An antibody Fv against the helices of a plasmid mobilization protein

How does an antibody fit a helical surface where acids and bases lie side by side, next to a patch of nonpolar residues? A charge placed to meet one neighbour may repel the next, and any polar group that gets buried must give up water. That was the problem posed by this target, a plasmid mobilization protein from Actinomycetes.

The target sequence, possibly a single domain of the protein, was: MSVRLGDDEIAELRSAAELAGLRLSGYIAEAALAAARNTRPPMHDPLRDCLMEVLSAETQLRRVGGNLNQAVAALHATGTAPAWLEHALGATMRVVARVDETIDALGRHIDRADRRRQRDRRPPST

The starting Fv was: VH: QVQLVESGGGLIQPGGSLRLSCAVSGFEVDEARMTWVRQAPGKGLEWVSVIKKSRRIFYADSVVGRFTISRDNSKNTLYLQMNSLRAEDTAVYYCASHDPNKPLIYGFAYWGQGTLVTVSS VL: DIQMTQSPSTLSASVGDRVTITCRASQSVYDFLAWYQQKPGKAPKLLIYDAKKLQSGVPSRFSGSGSGTEFTLTISSLQPDDFATYYCQQSVGWYPWTFGQGTKVDIK

Computed backbone of the complex, before any changes:
Amino acid sequence: MSVRLGDDEIAELRSAAELAGLRLSGYIAEAALAAARNTRPPMHDPLRDCLMEVLSAETQLRRVGGNLNQAVAALHATGTAPAWLEHALGATMRVVARVDETIDALGRHIDRADRRRQRDRRPPST
Amino acid sequence: QVQLVESGGGLIQPGGSLRLSCAVSGFEVDEARMTWVRQAPGKGLEWVSVIKKSRRIFYADSVVGRFTISRDNSKNTLYLQMNSLRAEDTAVYYCASHDPNKPLIYGFAYWGQGTLVTVSS
Amino acid sequence: DIQMTQSPSTLSASVGDRVTITCRASQSVYDFLAWYQQKPGKAPKLLIYDAKKLQSGVPSRFSGSGSGTEFTLTISSLQPDDFATYYCQQSVGWYPWTFGQGTKVDIK
């Protein structure tokens, strides 16, 4: 089975296939099937995958912080919570805040890059 | 000079819809976490929603499923789409942000003047 | 959700008085606490961030103290410009970021 495509169309599809982590023929097959099934075509952005892994780690850190905060509250109720533990948790929450800002800044850069690429695909006036 | 200017408030019947806008000057709307805060007449402040620089979004339980926060970078504007409005949504709605140059300082350094939404029969 | 409770709800004071407002959190917010001033018909104004740090342009008569679950805003010598409602707000780690119910400072 063959499909006729212009040089510009092939370059565009190669770029999309690379972003999706697929060979060109695999991307075309998956995208055509998605269209026939009325589903989204394959999309893969390695920076988005990296961002999602860091966000998962942040979520785990927040859960640890919340669990420790509850444990410190229980220790306070018995009058046995040491001040160094409160301080250490506060410092941990400041690290979580810094990680969250890094994720947010990276996500902004990814969003701006995606919007720029969408603008740059506009065909020439001639 | 940073300036936030809300608009779109007004009188609406329960069950109605309204869209608030916040025009941002002095920084790009995606340079900061952009927040909606409301204040019912004679009452305190209530956090409503945030859109973070990455477009991650969070809502107060009282509005989730009914309100949608968004932004349009080309117009440098923050929005709050409010659907299925209730009498208890009656408030002045503020947009607010931290200083974009100090993202680890979470306090809201910048506020708009507010726009009044009244939901009554 | 973290509840923030202020006391007193209202207080009356004279110019020159030392004013103290207390904010209590239902669980530790560490030092992730801000204080705001609001005058009738105006938006809130940030006074204090990170529990104790003075926002740029705020008079030095304002100070914040505390950590964990108990916080205090102090106005060392009350001025006519300071009659307003004051709010605390926590911003620890997760949403929603909640406000106290407010403390109105009235002229005696």

All structures and effects on binding here were computed, and none was measured. Numbering runs sequentially along each chain. Binder residues are marked VH or VL, and unmarked residues belong to the target.

In the starting model, basic side chains of CDR-H2 faced the acids E58, D100, E101, D104 and D111, while acidic ones in CDR-H1 met R108 and R112. CDR-H3 lay over A97 and R98, and CDR-L1 reached from N69 across L89, G90 and M93. Each variant was made from the incumbent, the best design so far, and compared with it.

The VH L104P variant's affinity for the target was estimated to be close to that of the incumbent. This CDR-H3 leucine had rested against A97, R98 and E101, whereas proline reached only E101. Among other shifts, VH I105 took up contact with A97 and VH R33 gained salt bridges to D100 and D104, which may have compensated. The starting design remained the incumbent.

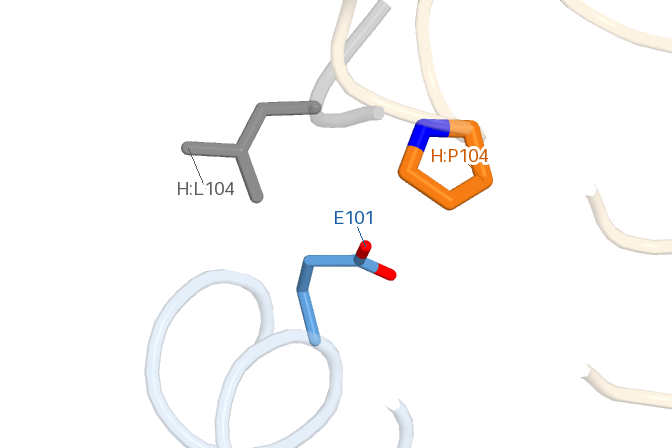
VH L104P is shown near target E101, with the old binder laid onto the new pose, the old side chain gray, the new one orange and the target blue. Dashes in these pictures mark polar contacts in a single prediction; some don't hold up in repeat predictions, and the text doesn't count them.

For VH K53N, in CDR-H2, the predicted effect on binding was a loss. Lysine had formed a salt bridge with E101 while lying against D104 and R108. The shorter, neutral asparagine hydrogen-bonded to the D104 backbone but gave up E101, and CDR-H1 lost some contacts with R108 and R112. New salt bridges elsewhere apparently did not make up for this, and lysine stayed.

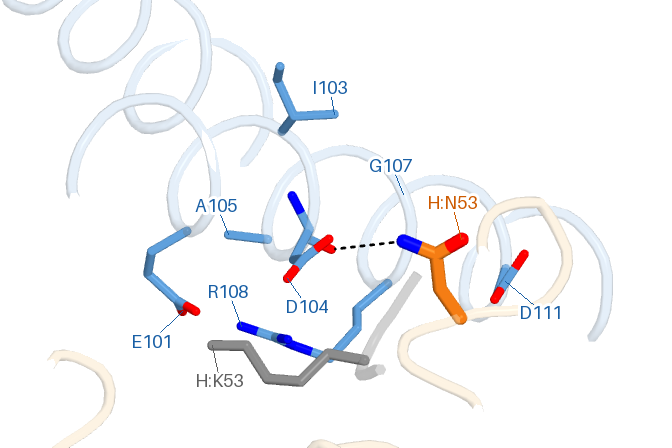
VH K53N is shown among target E101, D104, G107 and R108.

Under the VH E31Q variant, interaction with the target was expected to be unaffected. Glutamate and glutamine both only grazed R108 from CDR-H1, so removing the charge broke no steady pairing. Nearby, VH E28 picked up a salt bridge to R108. The mutation was not kept.

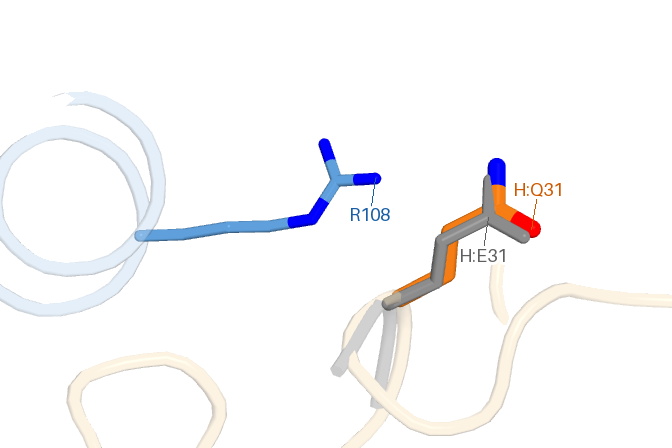
VH E31Q is shown beside target R108.

Had VH Y106M been adopted, the target would have been held about equally tightly, by prediction. The CDR-H3 tyrosine had leaned on A97, which methionine scarcely reached, and the hydrogen bond from VL Y30 to N69 also disappeared. Neither contact seemed decisive, and the incumbent stood.

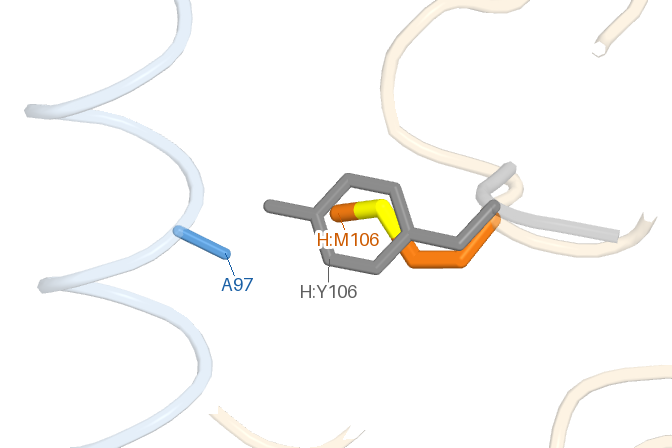
VH Y106M is shown beside target A97.

The VL Y30F variant was predicted to bind on par with the incumbent. Removing the hydroxyl from this CDR-L1 residue removed its hydrogen bond to N69, but the ring still covered L89, G90 and M93 and now met E86 too. The hydroxyl therefore appeared to offer little net benefit. Phenylalanine was not carried forward.

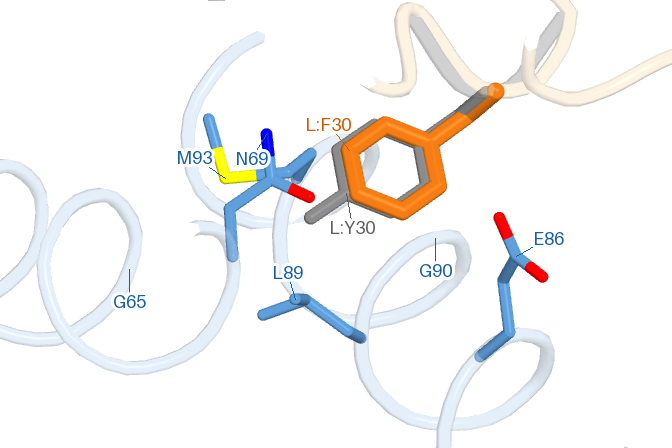
VL Y30F is shown with target N69, E86, L89, G90 and M93.

The estimated affinity of the VH R56K variant was close to the incumbent's. Arginine had spread its charge among E58, D100 and D104 and touched L55, while lysine made no lasting contact with the target. The contacts did not explain why so much could be lost from CDR-H2 without a clear penalty. Arginine was retained.

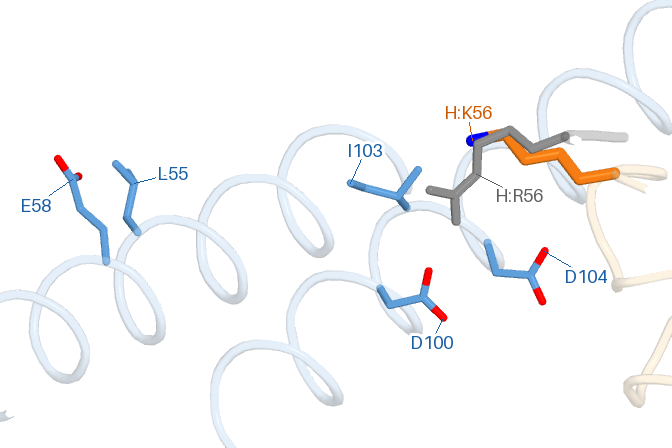
VH R56K is shown with target L55, E58, D100 and D104.

The computed verdict on VH S54R was a loss of binding. This CDR-H2 serine had sat against D104 and G107, with its hydroxyl hydrogen-bonded to D104. Arginine kept the backbone hydrogen bond and reached I103, but lost the side-chain bond and formed no salt bridge in return. Its neighbours VH R55 and VH R56 also lost their packing against D111 and L55, respectively. A small polar residue probably fitted this close approach to the helix better, and serine stayed.

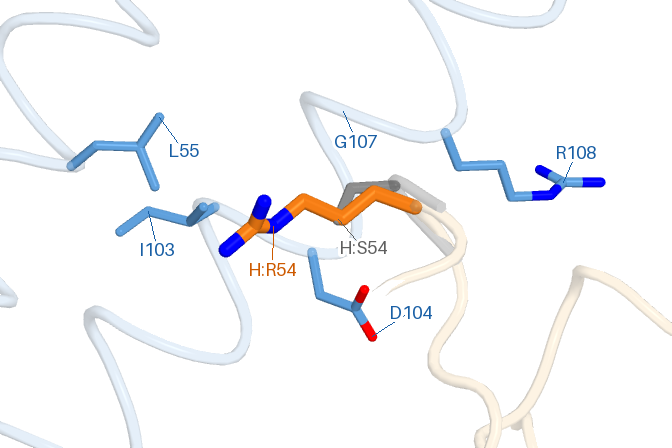
VH S54R is shown with target L55, I103, D104 and G107.

With VL S28T, the modelled interaction was essentially unaffected. Threonine preserved the hydroxyl and its hydrogen bond from CDR-L1 to E86, though the backbone bond to N69 went. Across the interface, VH R56 let go of L55, D100 and D104, again suggesting that its contacts were dispensable. The incumbent was unchanged.

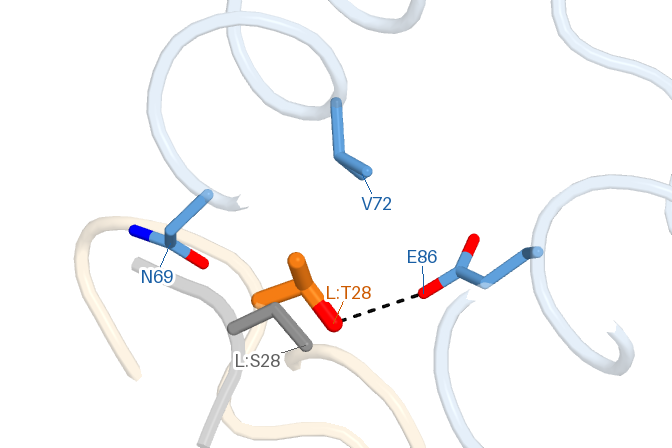
VL S28T is shown with target N69, V72 and E86.

With VL V92A in place, the target was expected to be held about as tightly as before. This CDR-L3 valine had only brushed M93, and the smaller alanine had no steady partner. VL Q27 and VL Y30 lost their hydrogen bonds to N69, and VL W94 left M93, all without evident cost. The variant was set aside.

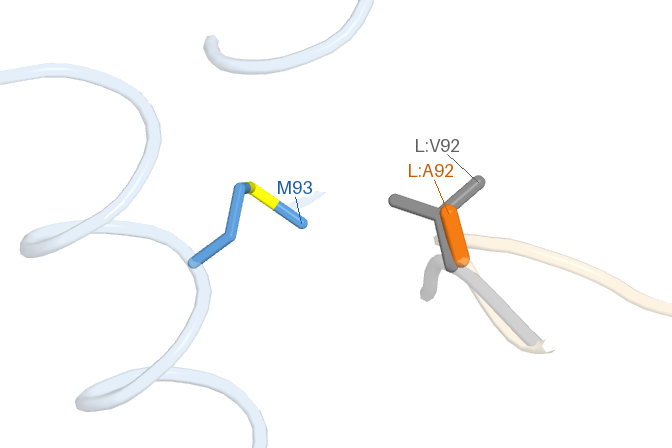
VL V92A is shown near target M93.

The VH E31D variant showed predicted binding on par with the incumbent. Although shorter than glutamate, aspartate settled against R108 and formed a salt bridge. Other contacts lapsed, including the bridge from VH E28 to R112, so the mutation may simply have traded one ion pair for another. It was not adopted.

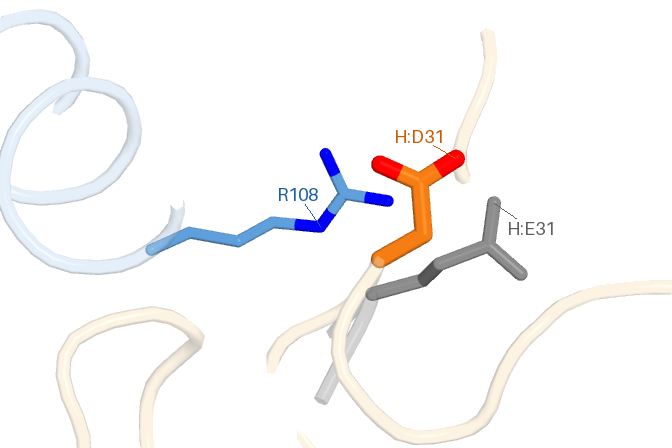
VH E31D is shown beside target R108.

For VH K53R, affinity was estimated to be near that of the incumbent. Arginine kept the E101 salt bridge and the contacts with D104 and R108, adding a hydrogen bond to the E101 backbone and contact with A105. Set beside the asparagine result, this suggested that the position needed a long, positively charged side chain, and that either base would serve. Lysine remained.

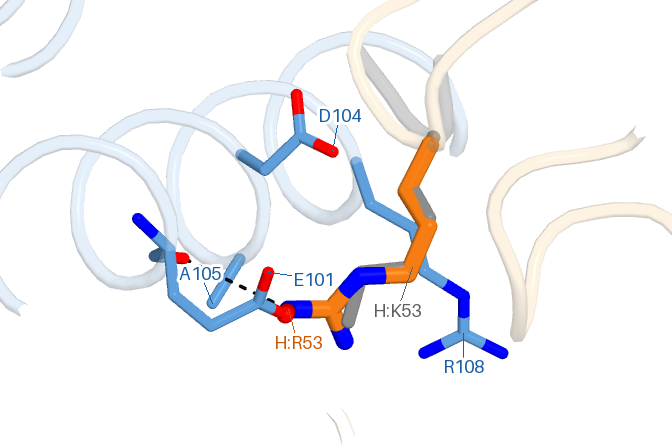
VH K53R is shown with target E101, D104, A105 and R108.

The binding prediction for VL S28R was no appreciable change. Serine's hydrogen bonds to N69 and E86 gave way to a salt bridge with E86 and packing against V72, while VL Q27 lost its bond to N69. Exposed ion pairs compete with water, which may explain why the exchange gained nothing. Serine was kept.

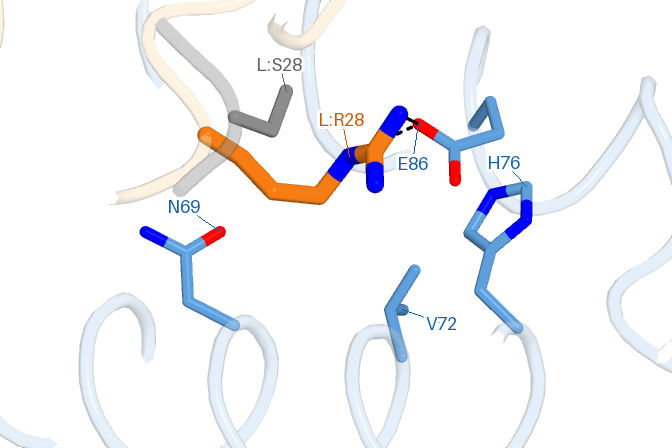
VL S28R is shown with target N69, V72, H76 and E86.

Under the VL Y30I variant, interaction with the target was predicted to be favoured. Isoleucine covered L89, G90 and M93 as tyrosine had, without the hydrogen bond to N69. Phenylalanine had also lacked that bond and brought no gain, so a compact, branched aliphatic group probably suited this nonpolar patch better than a ring. No new contact confirmed that reading; indeed, VH Y106 left A97 and VL D50 lost its salt bridge to R94. This variant became the incumbent.

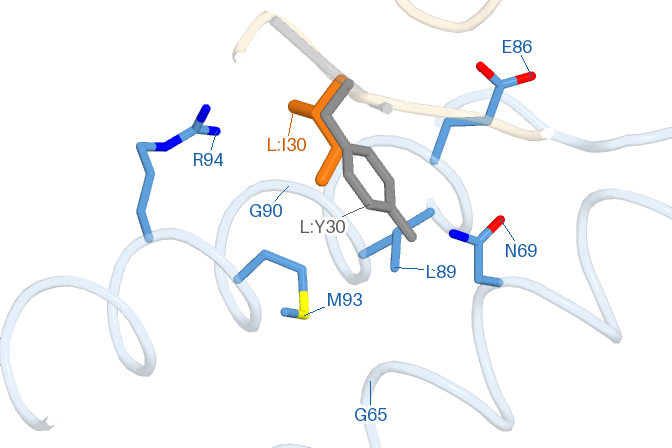
VL Y30I is shown with target N69, L89, G90, M93 and R94.

With VL Q27N added to that incumbent, the target was predicted to be held more tightly. The amide, now on a tether shorter by a methylene, still hydrogen-bonded from CDR-L1 to N69. Elsewhere, VL W94 came against R62, VH D30 gained a salt bridge to R115, and the framework residue VH N73 also met R115. The shorter side chain may have let the Fv seat differently, although its own contact did not explain the gain. The mutation was carried forward.

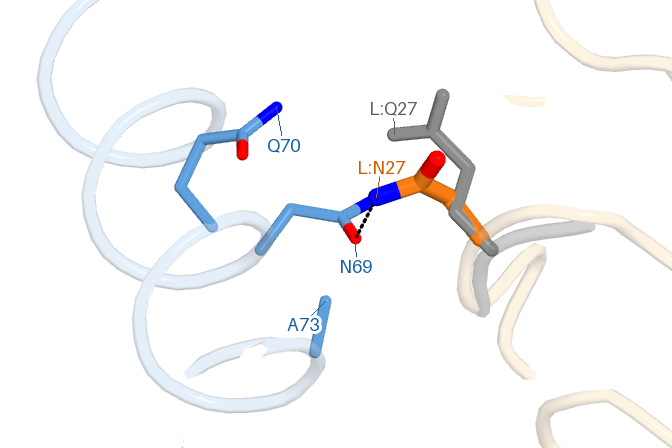
VL Q27N is shown with target N69, Q70 and A73.

The best design overall was thus VL Q27N + VL Y30I, which had a confidently modelled interface and was predicted to bind better than the start.

Its sequence was: VH: QVQLVESGGGLIQPGGSLRLSCAVSGFEVDEARMTWVRQAPGKGLEWVSVIKKSRRIFYADSVVGRFTISRDNSKNTLYLQMNSLRAEDTAVYYCASHDPNKPLIYGFAYWGQGTLVTVSS VL: DIQMTQSPSTLSASVGDRVTITCRASNSVIDFLAWYQQKPGKAPKLLIYDAKKLQSGVPSRFSGSGSGTEFTLTISSLQPDDFATYYCQQSVGWYPWTFGQGTKVDIK

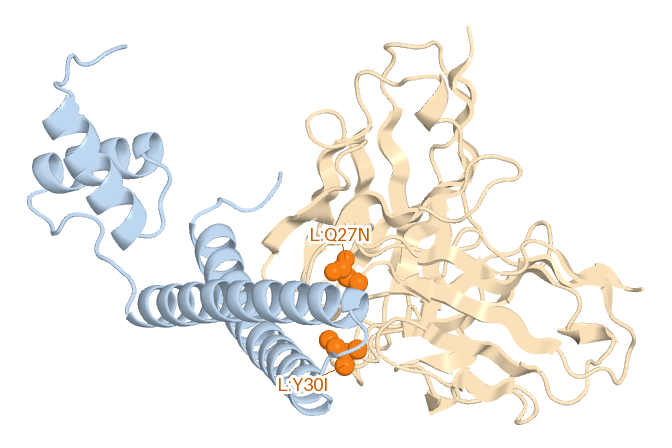
The whole final complex is shown with the target pale blue, the binder pale orange and the side chains of VL Q27N + VL Y30I as orange spheres.

What, then, did this target want from a binder? In CDR-L1, the predictions favoured isoleucine over an aromatic ring at VL 30, facing L89, G90 and M93, and, with that in place, a short amide at VL 27, facing N69. In CDR-H2, they favoured a long cation at VH 53 for E101 and a small hydrogen-bonding residue at VH 54 for D104. Around these, VL F32 and VL W94 covered M93, and VH D30, VH R33 and VH K52 paired with opposite charges, although none of those was mutated to test its worth.

The changes to avoid were a short neutral amide at VH 53 and a bulky arginine at VH 54. Adding salt bridges at VH 31 or VL 28 brought no predicted advantage. The predictions instead favoured preserving the CDR-H2 contacts with E101 and D104 while using more compact side chains at VL 27 and VL 30.